Refining an antibody against primosomal replication protein N

Primosomal replication protein N is a bacterial protein that helps restart stalled DNA replication. The site in question is a surface of beta strands with adjoining loops, and the binder is an antibody Fv, a pair of heavy and light variable domains. Every structure and binding effect described here is computed, not measured.

The target: MNRLQLTASVVERAAVRYTPAGVPIASATLQHRTEVVEAGIPRQVEMTIEAVAAGDASGRLEQCELGVETLFTGFLAKKSRNARTLVFHITALQDIGKD

The starting antibody: VH: QVQLVQSGAEVKKPGASVKVSCKASGYTITDYNTSWVRQAPGQGLEWMGVIFVSGSTTYAQKLQGRVTMTTDTSTSTAYMELRSLRSDDTAVYYCARLEGSGFDVWGQGTTVTVSS VL: DIQMTQSPSSLSASVGDRVTITCRASEDVYNILSWYQQKPGKAPKLLIYAADKLETGVPSRFSGSGSGTDFTLTISSLQPEDFATYYCQQLYDESTFGQGTKLEIK

Predicted complex (target, then binder):
């Protein structure tokens, strides 16, 4: 299983590109900030991660308001075979509402 | 009978331009994205670019600025023009129809020879 | 751009053999990969699209598998007409072909 859920906000995104078949591909940088407890010790987690979305998910990613916390679902993969950099492949997202 | 029929062989000098035509029969050229692929003698296949049904184009980065792809709906014909020709542009040039994620119909190829 | 590396560059095989050709992308291309067969003097012929979908009219001895960066074309029982050069192609970001694999009769 390779499934990631991450609360994050879009801080920048590239213009949508299209595959030769016309499939839209959107790319964005996500910012994540949270507090966690690890081994009984509170710590701050702050990071950015590169993300990509294809097809229907690309439109949803492109419509995200910059800086607004969103729940992203997808999987992780290497950017390239020889790189250590990971890319978050977004397959779904949902607004984080207050109820 | 779906097919793509290309224009005939061309011999050019360095610095010239070439324009290859690709006529669709059995379908309307503007209902599909059309791509161009070339193959130098004894070498592999090289993608050159695509013209979308919208008329938008995407060209291989190495050819950006030297290539223009167009379509003519009235004749159901695609065109590829390559400018500022060099000897390493000598190749067989193919047009191909893009269906989903593959090129399912190919032209017969057009040999372009660039020599002094 | 995304580099596609085929393995092997050439191989010799006998009729009836099972043949496997691999293709490796320098970046993730999802399943947006196709396989082609080309005989001398002829245009390429589509065999497999979307990594594992058999094109209409292509014999069922051909199959494709993989996703992401690692892909395989398999010929389950080689026939005399299968001696050709095979190419993979990614269509995820622009497009690039593998360098080709020449399959020769042993």
């Amino acid at each position: 299983m390779n499934r990631l859920q991450l609360t994050a906000s879009v801080v920048e995104r590239a213009a949508v590109r299209y595959t030769p078949a016309g499939v839209p591909i959107a790319s964005a940088t996500l910012q994540h900030r949270t507090e966690v407890v690890e081994a009984g010790i509170p710590r701050q987690v702050e990071m950015t991660i590169e993300a990509v979305a294809a097809g229907d998910a690309s439109g949803r990613l492109e419509q995200c308001e910059l800086g607004v916390e969103t729940l992203f679902t997808g999987f992780l993969a290497k950017k390239s075979r020889n790189a250590r950099t990971l890319v978050f492949h977004i397959t779904a997202l949902q607004d984080i509402g207050k109820d | 009978q779906v097919q793509l029929v290309q224009s005939g062989a061309e011999v050019k000098k360095p610095g010239a331009s070439v324009k290859v035509s690709c006529k669709a029969s059995g379908y309307t050229i503007t209902d599909y994205n059309t791509s161009w692929v070339r193959q130098a003698p004894g070498q592999g296949l090289e993608w050159m670019g695509v013209i979308f049904v919208s008329g938008s184009t995407t060209y291989a980065q190495k050819l950006q600025g030297r290539v223009t792809m167009t379509t003519d709906t009235s004749t159901s014909t695609a065109y590829m023009e390559l400018r500022s020709l060099r000897s390493d542009d000598t190749a067989v040039y193919y047009c191909a129809r893009l269906e989903g994620s593959g090129f399912d119909v190919w032209g017969q190829g057009t040999t372009v020879t660039v020599s002094s | 751009d995304i580099q596609m590396t085929q393995s092997p560059s050439s191989l010799s095989a006998s009729v009836g053999d099972r043949v496997t050709i691999t293709c490796r992308a320098s970046e993730d291309v999802y399943n947006i990969l196709s396989w082609y067969q080309q005989k001398p003097g002829k245009a390429p012929k589509l065999l497999i699209y979307a990594a594992d979908k058999l094109e209409t009219g292509v014999p069922s001895r051909f199959s494709g598998s993989g996703s992401g960066t690692d892909f395989t074309l398999t010929i389950s029982s080689l026939q005399p007409e299968d001696f050709a050069t095979y190419y993979c192609q990614q269509l995820y970001d622009e497009s690039t072909f593998g360098q080709g694999t020449k399959l020769e009769i042993k």

Antibody residues carry H: for the heavy chain or L: for the light chain, while target residues have no prefix. Numbering runs sequentially along each chain.

At the start, H:Val50, H:Phe52, H:Leu98 and L:Leu91 gather around the target's Pro20, and H:Asn33 hydrogen bonds to its backbone. L:Tyr92 and L:Asp93 hold Arg17, L:Tyr30 meets His89, and L:Asp70 forms a salt bridge with Arg81. Each round makes one or two swaps in the best design so far, the working design.

Round 1. True or false: H:Thr58Met would outperform the starting design in binding the target.

Result: False, it is predicted to underperform. The threonine, in CDR-H2, has no stable contact with the target, and the methionine variant cannot be placed reliably, so contacts do not explain the loss. The swap is dropped.

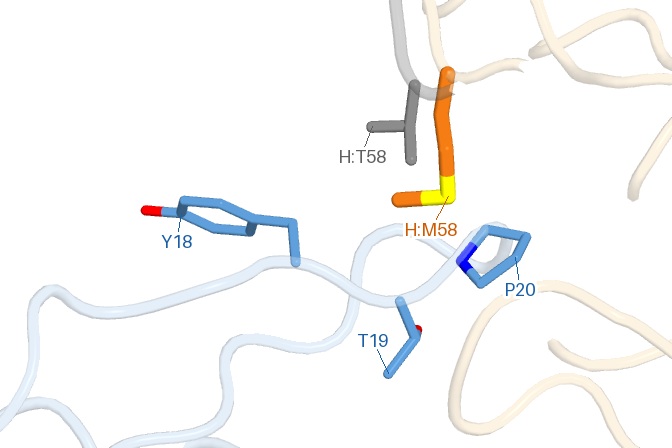
H:Thr58Met near Tyr18, Thr19 and Pro20, with the old side chain gray, the new one orange and target residues blue. The close-ups each come from a single predicted structure, whose polar contacts are dashed; some don't hold up in repeat predictions, and the text doesn't count them.

Round 2. What's the binding outcome of L:Glu94Tyr?

Result: A predicted reduction. This CDR-L3 glutamate only grazes Pro20, and with tyrosine no clear binding position emerges. The ring may be too bulky for the spot. Glutamate stays.

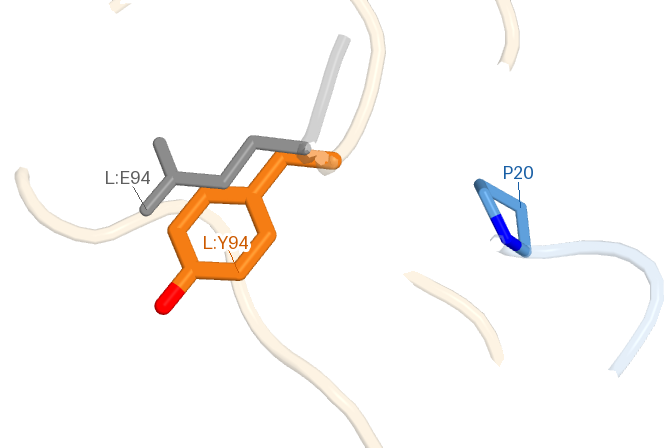
L:Glu94Tyr beside the target's Pro20.

Round 3. Which better describes H:Leu98Asn with L:Asp93Pro: a stronger binder than the working design, or a weaker one?

Result: A weaker one, as modelled. H:Leu98 in CDR-H3 rests against Pro20 and Ala21, and L:Asp93 in CDR-L3 forms a salt bridge with Arg17. The variant's placement is uncertain, but giving up either a greasy side chain or a complementary charge could be costly. Neither swap is kept.

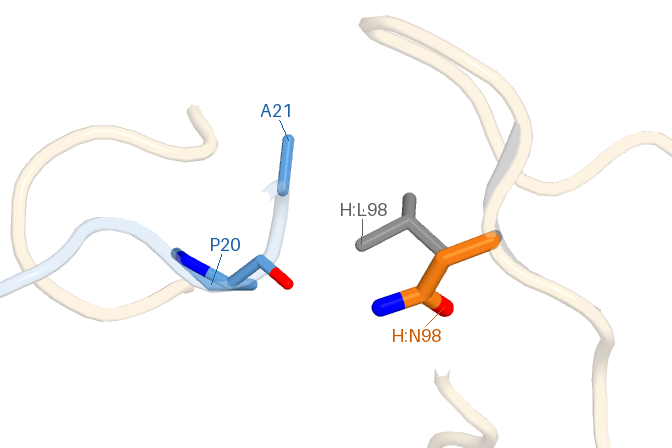
H:Leu98Asn by Pro20 and Ala21, with the variant overlaid on the earlier design's pose.

Round 4. Would L:Leu91Asp hurt the antibody's grip on the target?

Result: Yes, it is expected to weaken binding. The CDR-L3 leucine offers Pro20 a nonpolar surface, and the aspartate variant finds no convincing fit. Its surroundings in this design apparently do not make up for trading that surface for a charge. The starting design stands.

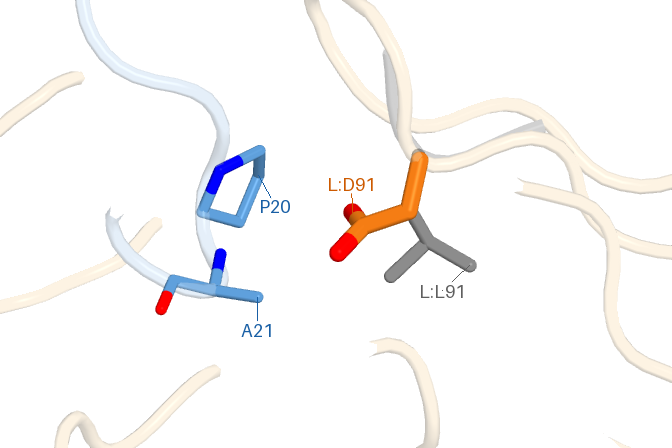
L:Leu91Asp next to Pro20 and Ala21.

Round 5. If L:Ile32Phe and L:Leu91Asp went in together, would the complex be more or less stable?

Result: More stable, by prediction. In CDR-L1, isoleucine makes no lasting contact, whereas the larger phenylalanine reaches the hydrophobic Val23 and Ala54. L:Asp91 lies against Pro20 as leucine did, and L:Asp28 gains a hydrogen bond to His89. Only the phenylalanine separates this variant from round 4, so its new packing likely accounts for the reversal. Both swaps enter the working design.

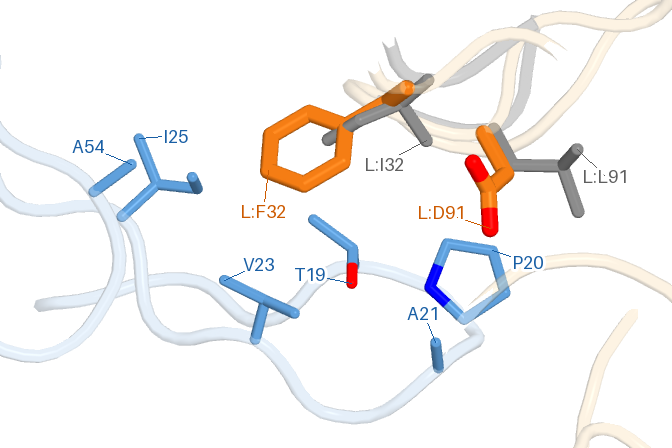
L:Leu91Asp and L:Ile32Phe among Thr19, Pro20, Ala21, Val23, Ile25 and Ala54.

Round 6. What does H:Gly100Asp do to affinity for the target?

Result: Nothing meaningful; predicted affinity holds steady. The CDR-H3 glycine brushes Ala21, and aspartate finds no regular partner. Elsewhere, L:Asp91 gains a hydrogen bond to the Ala21 backbone while L:Glu27 loses contact with Ser80, changes that may cancel. Glycine remains.

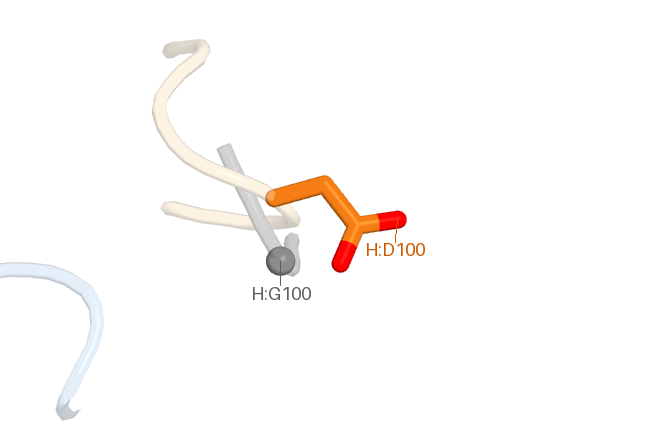
H:Gly100Asp, with no target residue close enough to draw.

Round 7. True or false: H:Thr58Met with L:Glu55His would outperform the working design.

Result: True, it is predicted to bind better. Unlike threonine, the longer methionine just reaches Tyr18, Thr19 and Pro20. Neither L:Glu55 nor L:His55, in CDR-L2, engages the target. L:Tyr92 gains a hydrogen bond to Arg17, and H:Phe52 loses contact with Tyr18. Methionine alone did worse in round 1, but in a different background, so the credit cannot be assigned. Both swaps carry forward.

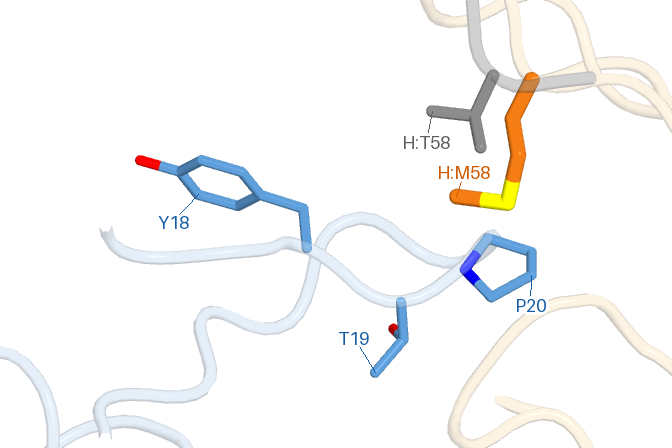
H:Thr58Met alongside Tyr18, Thr19 and Pro20.

Round 8. What's the binding outcome of L:Phe32Ile with L:Asp93Gly?

Result: A large predicted reduction. The pair removes the ring that leans on Val23 and the charge that pairs with Arg17, leaving no dependable model of the complex. Either loss could matter, and glycine may also loosen CDR-L3. Both swaps are discarded.

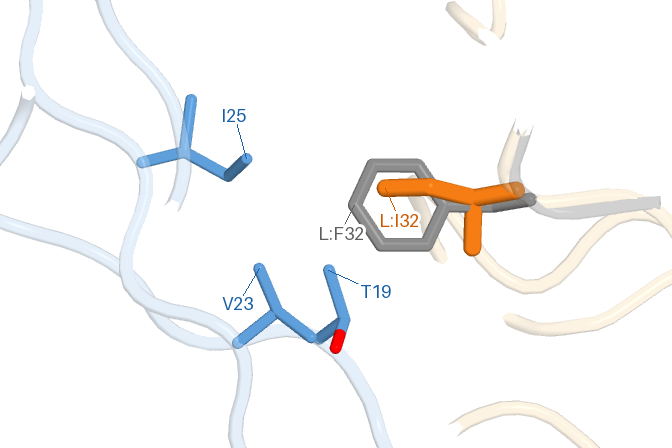
L:Phe32Ile near Thr19, Val23 and Ile25.

Round 9. Do L:Asp91Val and L:Asp93Ile together make a stronger binder or a weaker one?

Result: A weaker one, as computed. Valine only skims Thr19 and Pro20, where aspartate sat snugly against the proline. Isoleucine still touches Arg17 but cannot form the salt bridge, and H:Phe52 slips off Thr19. The missing charge pair is a plausible cause, though it is not tested alone. Both aspartates stay.

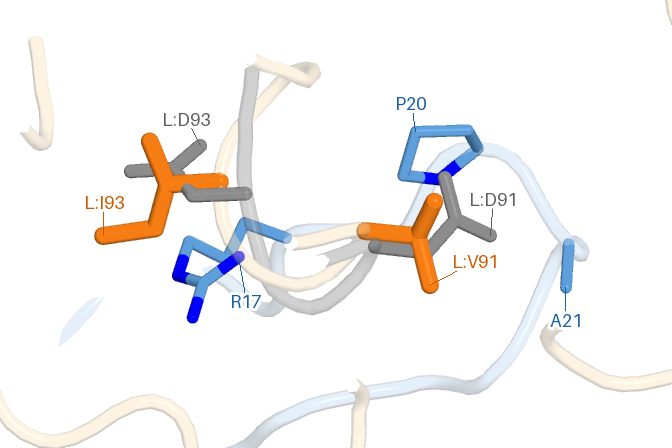
L:Asp91Val and L:Asp93Ile with Arg17, Pro20 and Ala21.

Round 10. Would H:Phe52Glu with L:Asp91Met hurt the antibody's grip?

Result: Yes, modelled binding weakens. The CDR-H2 phenylalanine covers Thr19 and Pro20, which glutamate hardly reaches. L:Met91 keeps the contact with Pro20, but H:Leu98 loses its own. Aromatic rings stack well on proline, so removing one may be the larger problem, although the two effects cannot be separated. The pair is dropped.

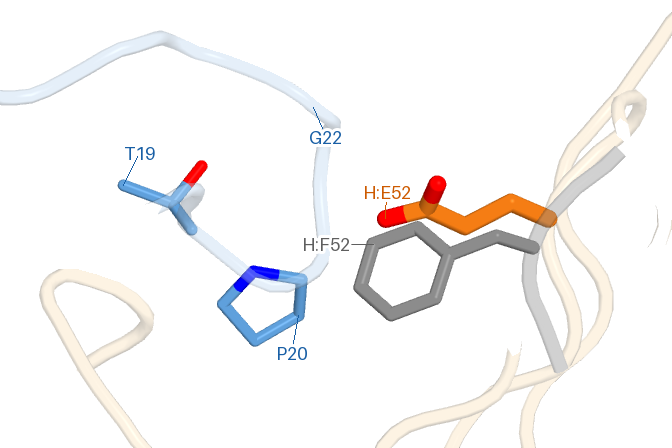
H:Phe52Glu by Thr19, Pro20 and Gly22.

Round 11. With L:Phe32Ile and L:Asp91Glu, would the complex be more or less stable?

Result: Much less stable, by prediction. The ring against Val23 goes, the acid beside Pro20 grows by one carbon, and the antibody can no longer be positioned with confidence. This round and round 8 both remove L:Phe32 and both fall sharply, which supports its importance. The working design is unchanged.

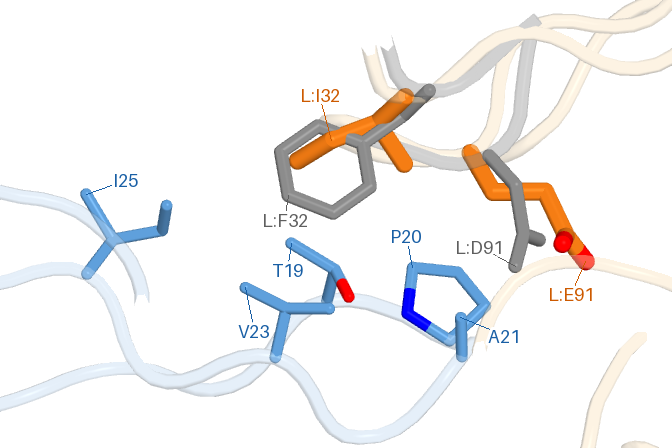
L:Asp91Glu and L:Phe32Ile among Thr19, Pro20, Ala21, Val23 and Ile25.

Round 12. What do H:Asn33Gln and L:Asp91Gly do to affinity?

Result: They sharply lower predicted affinity. H:Asn33 in CDR-H1 hydrogen bonds to the Pro20 backbone, and L:Asp91 sits against the same residue. The variant has no trustworthy structure to inspect, but glutamine may be too long for that bond, and glycine may leave a gap. Neither is kept.

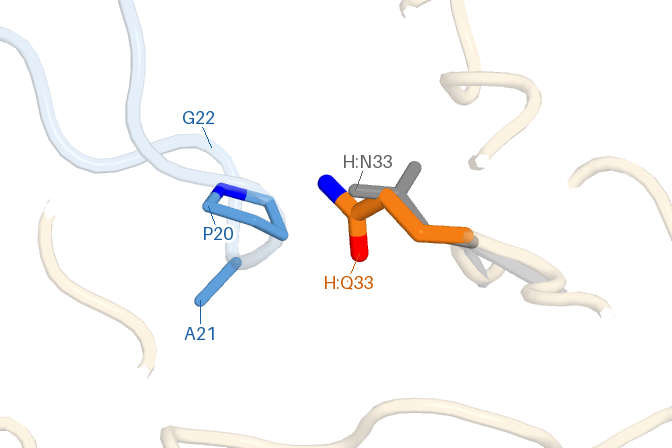
H:Asn33Gln near Pro20, Ala21 and Gly22.

Round 13. True or false: H:Ser101Thr would outperform the working design.

Result: False, the two are predicted to tie. Serine and threonine both make only glancing contact with Ala21 from CDR-H3, so the extra methyl group seems to add little. Serine stays.

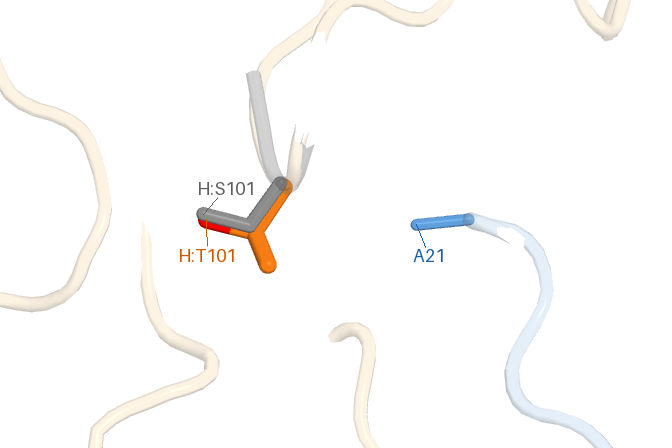
H:Ser101Thr beside Ala21.

Round 14. What's the binding outcome of L:Tyr30Leu?

Result: A large predicted improvement. The CDR-L1 tyrosine both touches His89 and hydrogen bonds to it; leucine keeps only the packing. L:Tyr92 also loses the bond to Arg17 gained in round 7, but L:Asp28 forms a new backbone-to-backbone hydrogen bond with Lys79. The smaller side chain may let the loop settle closer to the target, a fit worth more than the bonds given up. The swap joins the working design.

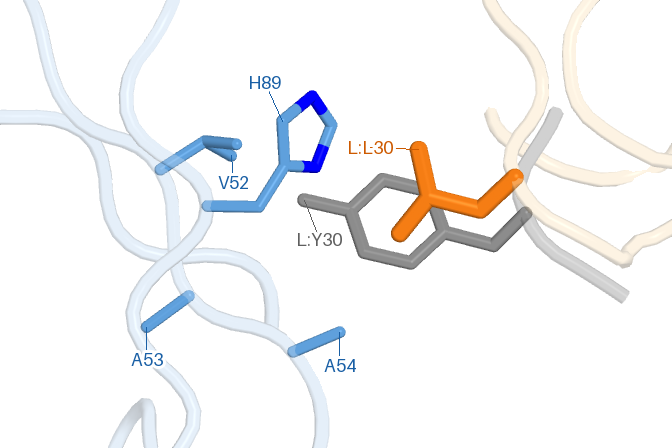
L:Tyr30Leu with Val52, Ala53, Ala54 and His89.

Round 15. Is the L:Asp28Tyr variant a stronger binder than the working design, or a weaker one?

Result: A much weaker one, as modelled. This CDR-L1 aspartate hydrogen bonds to His89 and, through its backbone, to Lys79. Tyrosine trades both bonds for packing against Phe75, Ala77 and His89. L:Phe32 picks up Thr19, but L:Leu30 loses His89, suggesting that the big ring displaces the loop. Aspartate is retained.

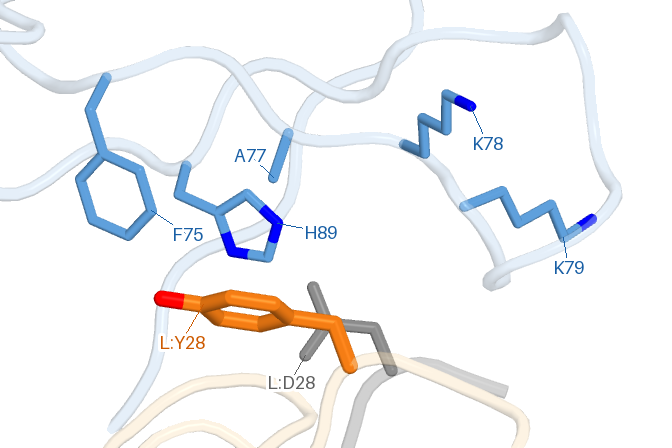
L:Asp28Tyr among Phe75, Ala77, Lys78, Lys79 and His89.

Round 16. Would H:Asn33Asp with L:Tyr92His hurt the antibody's grip?

Result: Yes, it is expected to weaken binding greatly. Unlike asparagine, a charged aspartate side chain cannot donate a hydrogen bond to the Pro20 backbone. L:Tyr92 in CDR-L3 lies across Arg17 and Ile25 and bonds to Arg17 through its backbone; histidine offers less surface. Either change could be responsible, as the variant's binding position is unresolved. Both are dropped.

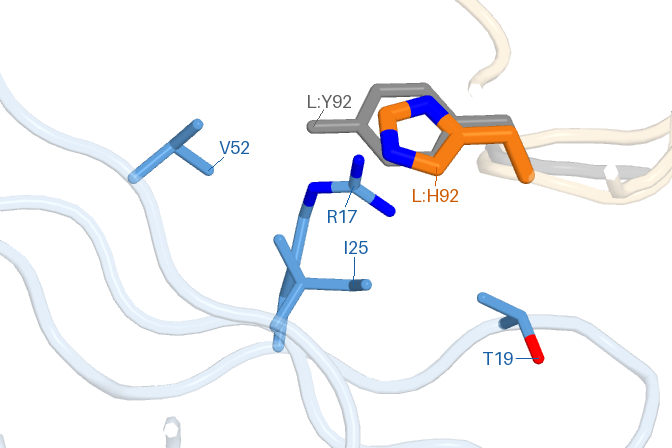
L:Tyr92His by Arg17, Thr19, Ile25 and Val52, with the variant overlaid on the earlier design's pose.

The best design overall comes from round 14 and carries H:Thr58Met, L:Tyr30Leu, L:Ile32Phe, L:Glu55His and L:Leu91Asp. It is predicted to bind far better than the start, with a confidently modelled interface.

Its sequence: VH: QVQLVQSGAEVKKPGASVKVSCKASGYTITDYNTSWVRQAPGQGLEWMGVIFVSGSTMYAQKLQGRVTMTTDTSTSTAYMELRSLRSDDTAVYYCARLEGSGFDVWGQGTTVTVSS VL: DIQMTQSPSSLSASVGDRVTITCRASEDVLNFLSWYQQKPGKAPKLLIYAADKLHTGVPSRFSGSGSGTDFTLTISSLQPEDFATYYCQQDYDESTFGQGTKLEIK

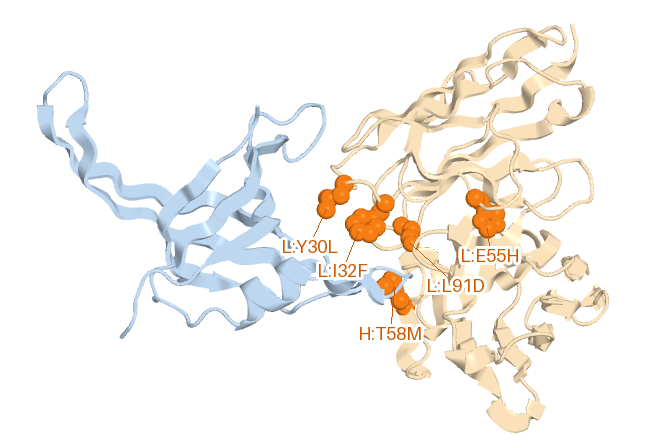
The whole final complex, with the target pale blue, the antibody pale orange and side chains that differ from the start as orange spheres.

The predictions favor a largely nonpolar cradle for Pro20, built from H:Trp47, H:Val50, H:Phe52, H:Met58 and H:Leu98, with the short amide of H:Asn33 bonding to the backbone. L:Asp91 fits at this cradle when accompanied by L:Phe32, whose aromatic ring covers Val23, Ile25 and Ala54 in the final model. The target's arginines are met by acids: L:Asp93, backed by the ring of L:Tyr92, at Arg17, and the untested L:Asp70 at Arg81. Near His89 and Lys79, the preference is for a small hydrogen-bonding L:Asp28 and a compact, hydrophobic L:Leu30.

The predictions argue against tyrosine at either of those two CDR-L1 positions. They also disfavor variants that put polar residues in place of H:Phe52 or H:Leu98, alter H:Asn33, remove the ring of L:Phe32 or neutralize L:Asp93, though that evidence comes from paired swaps.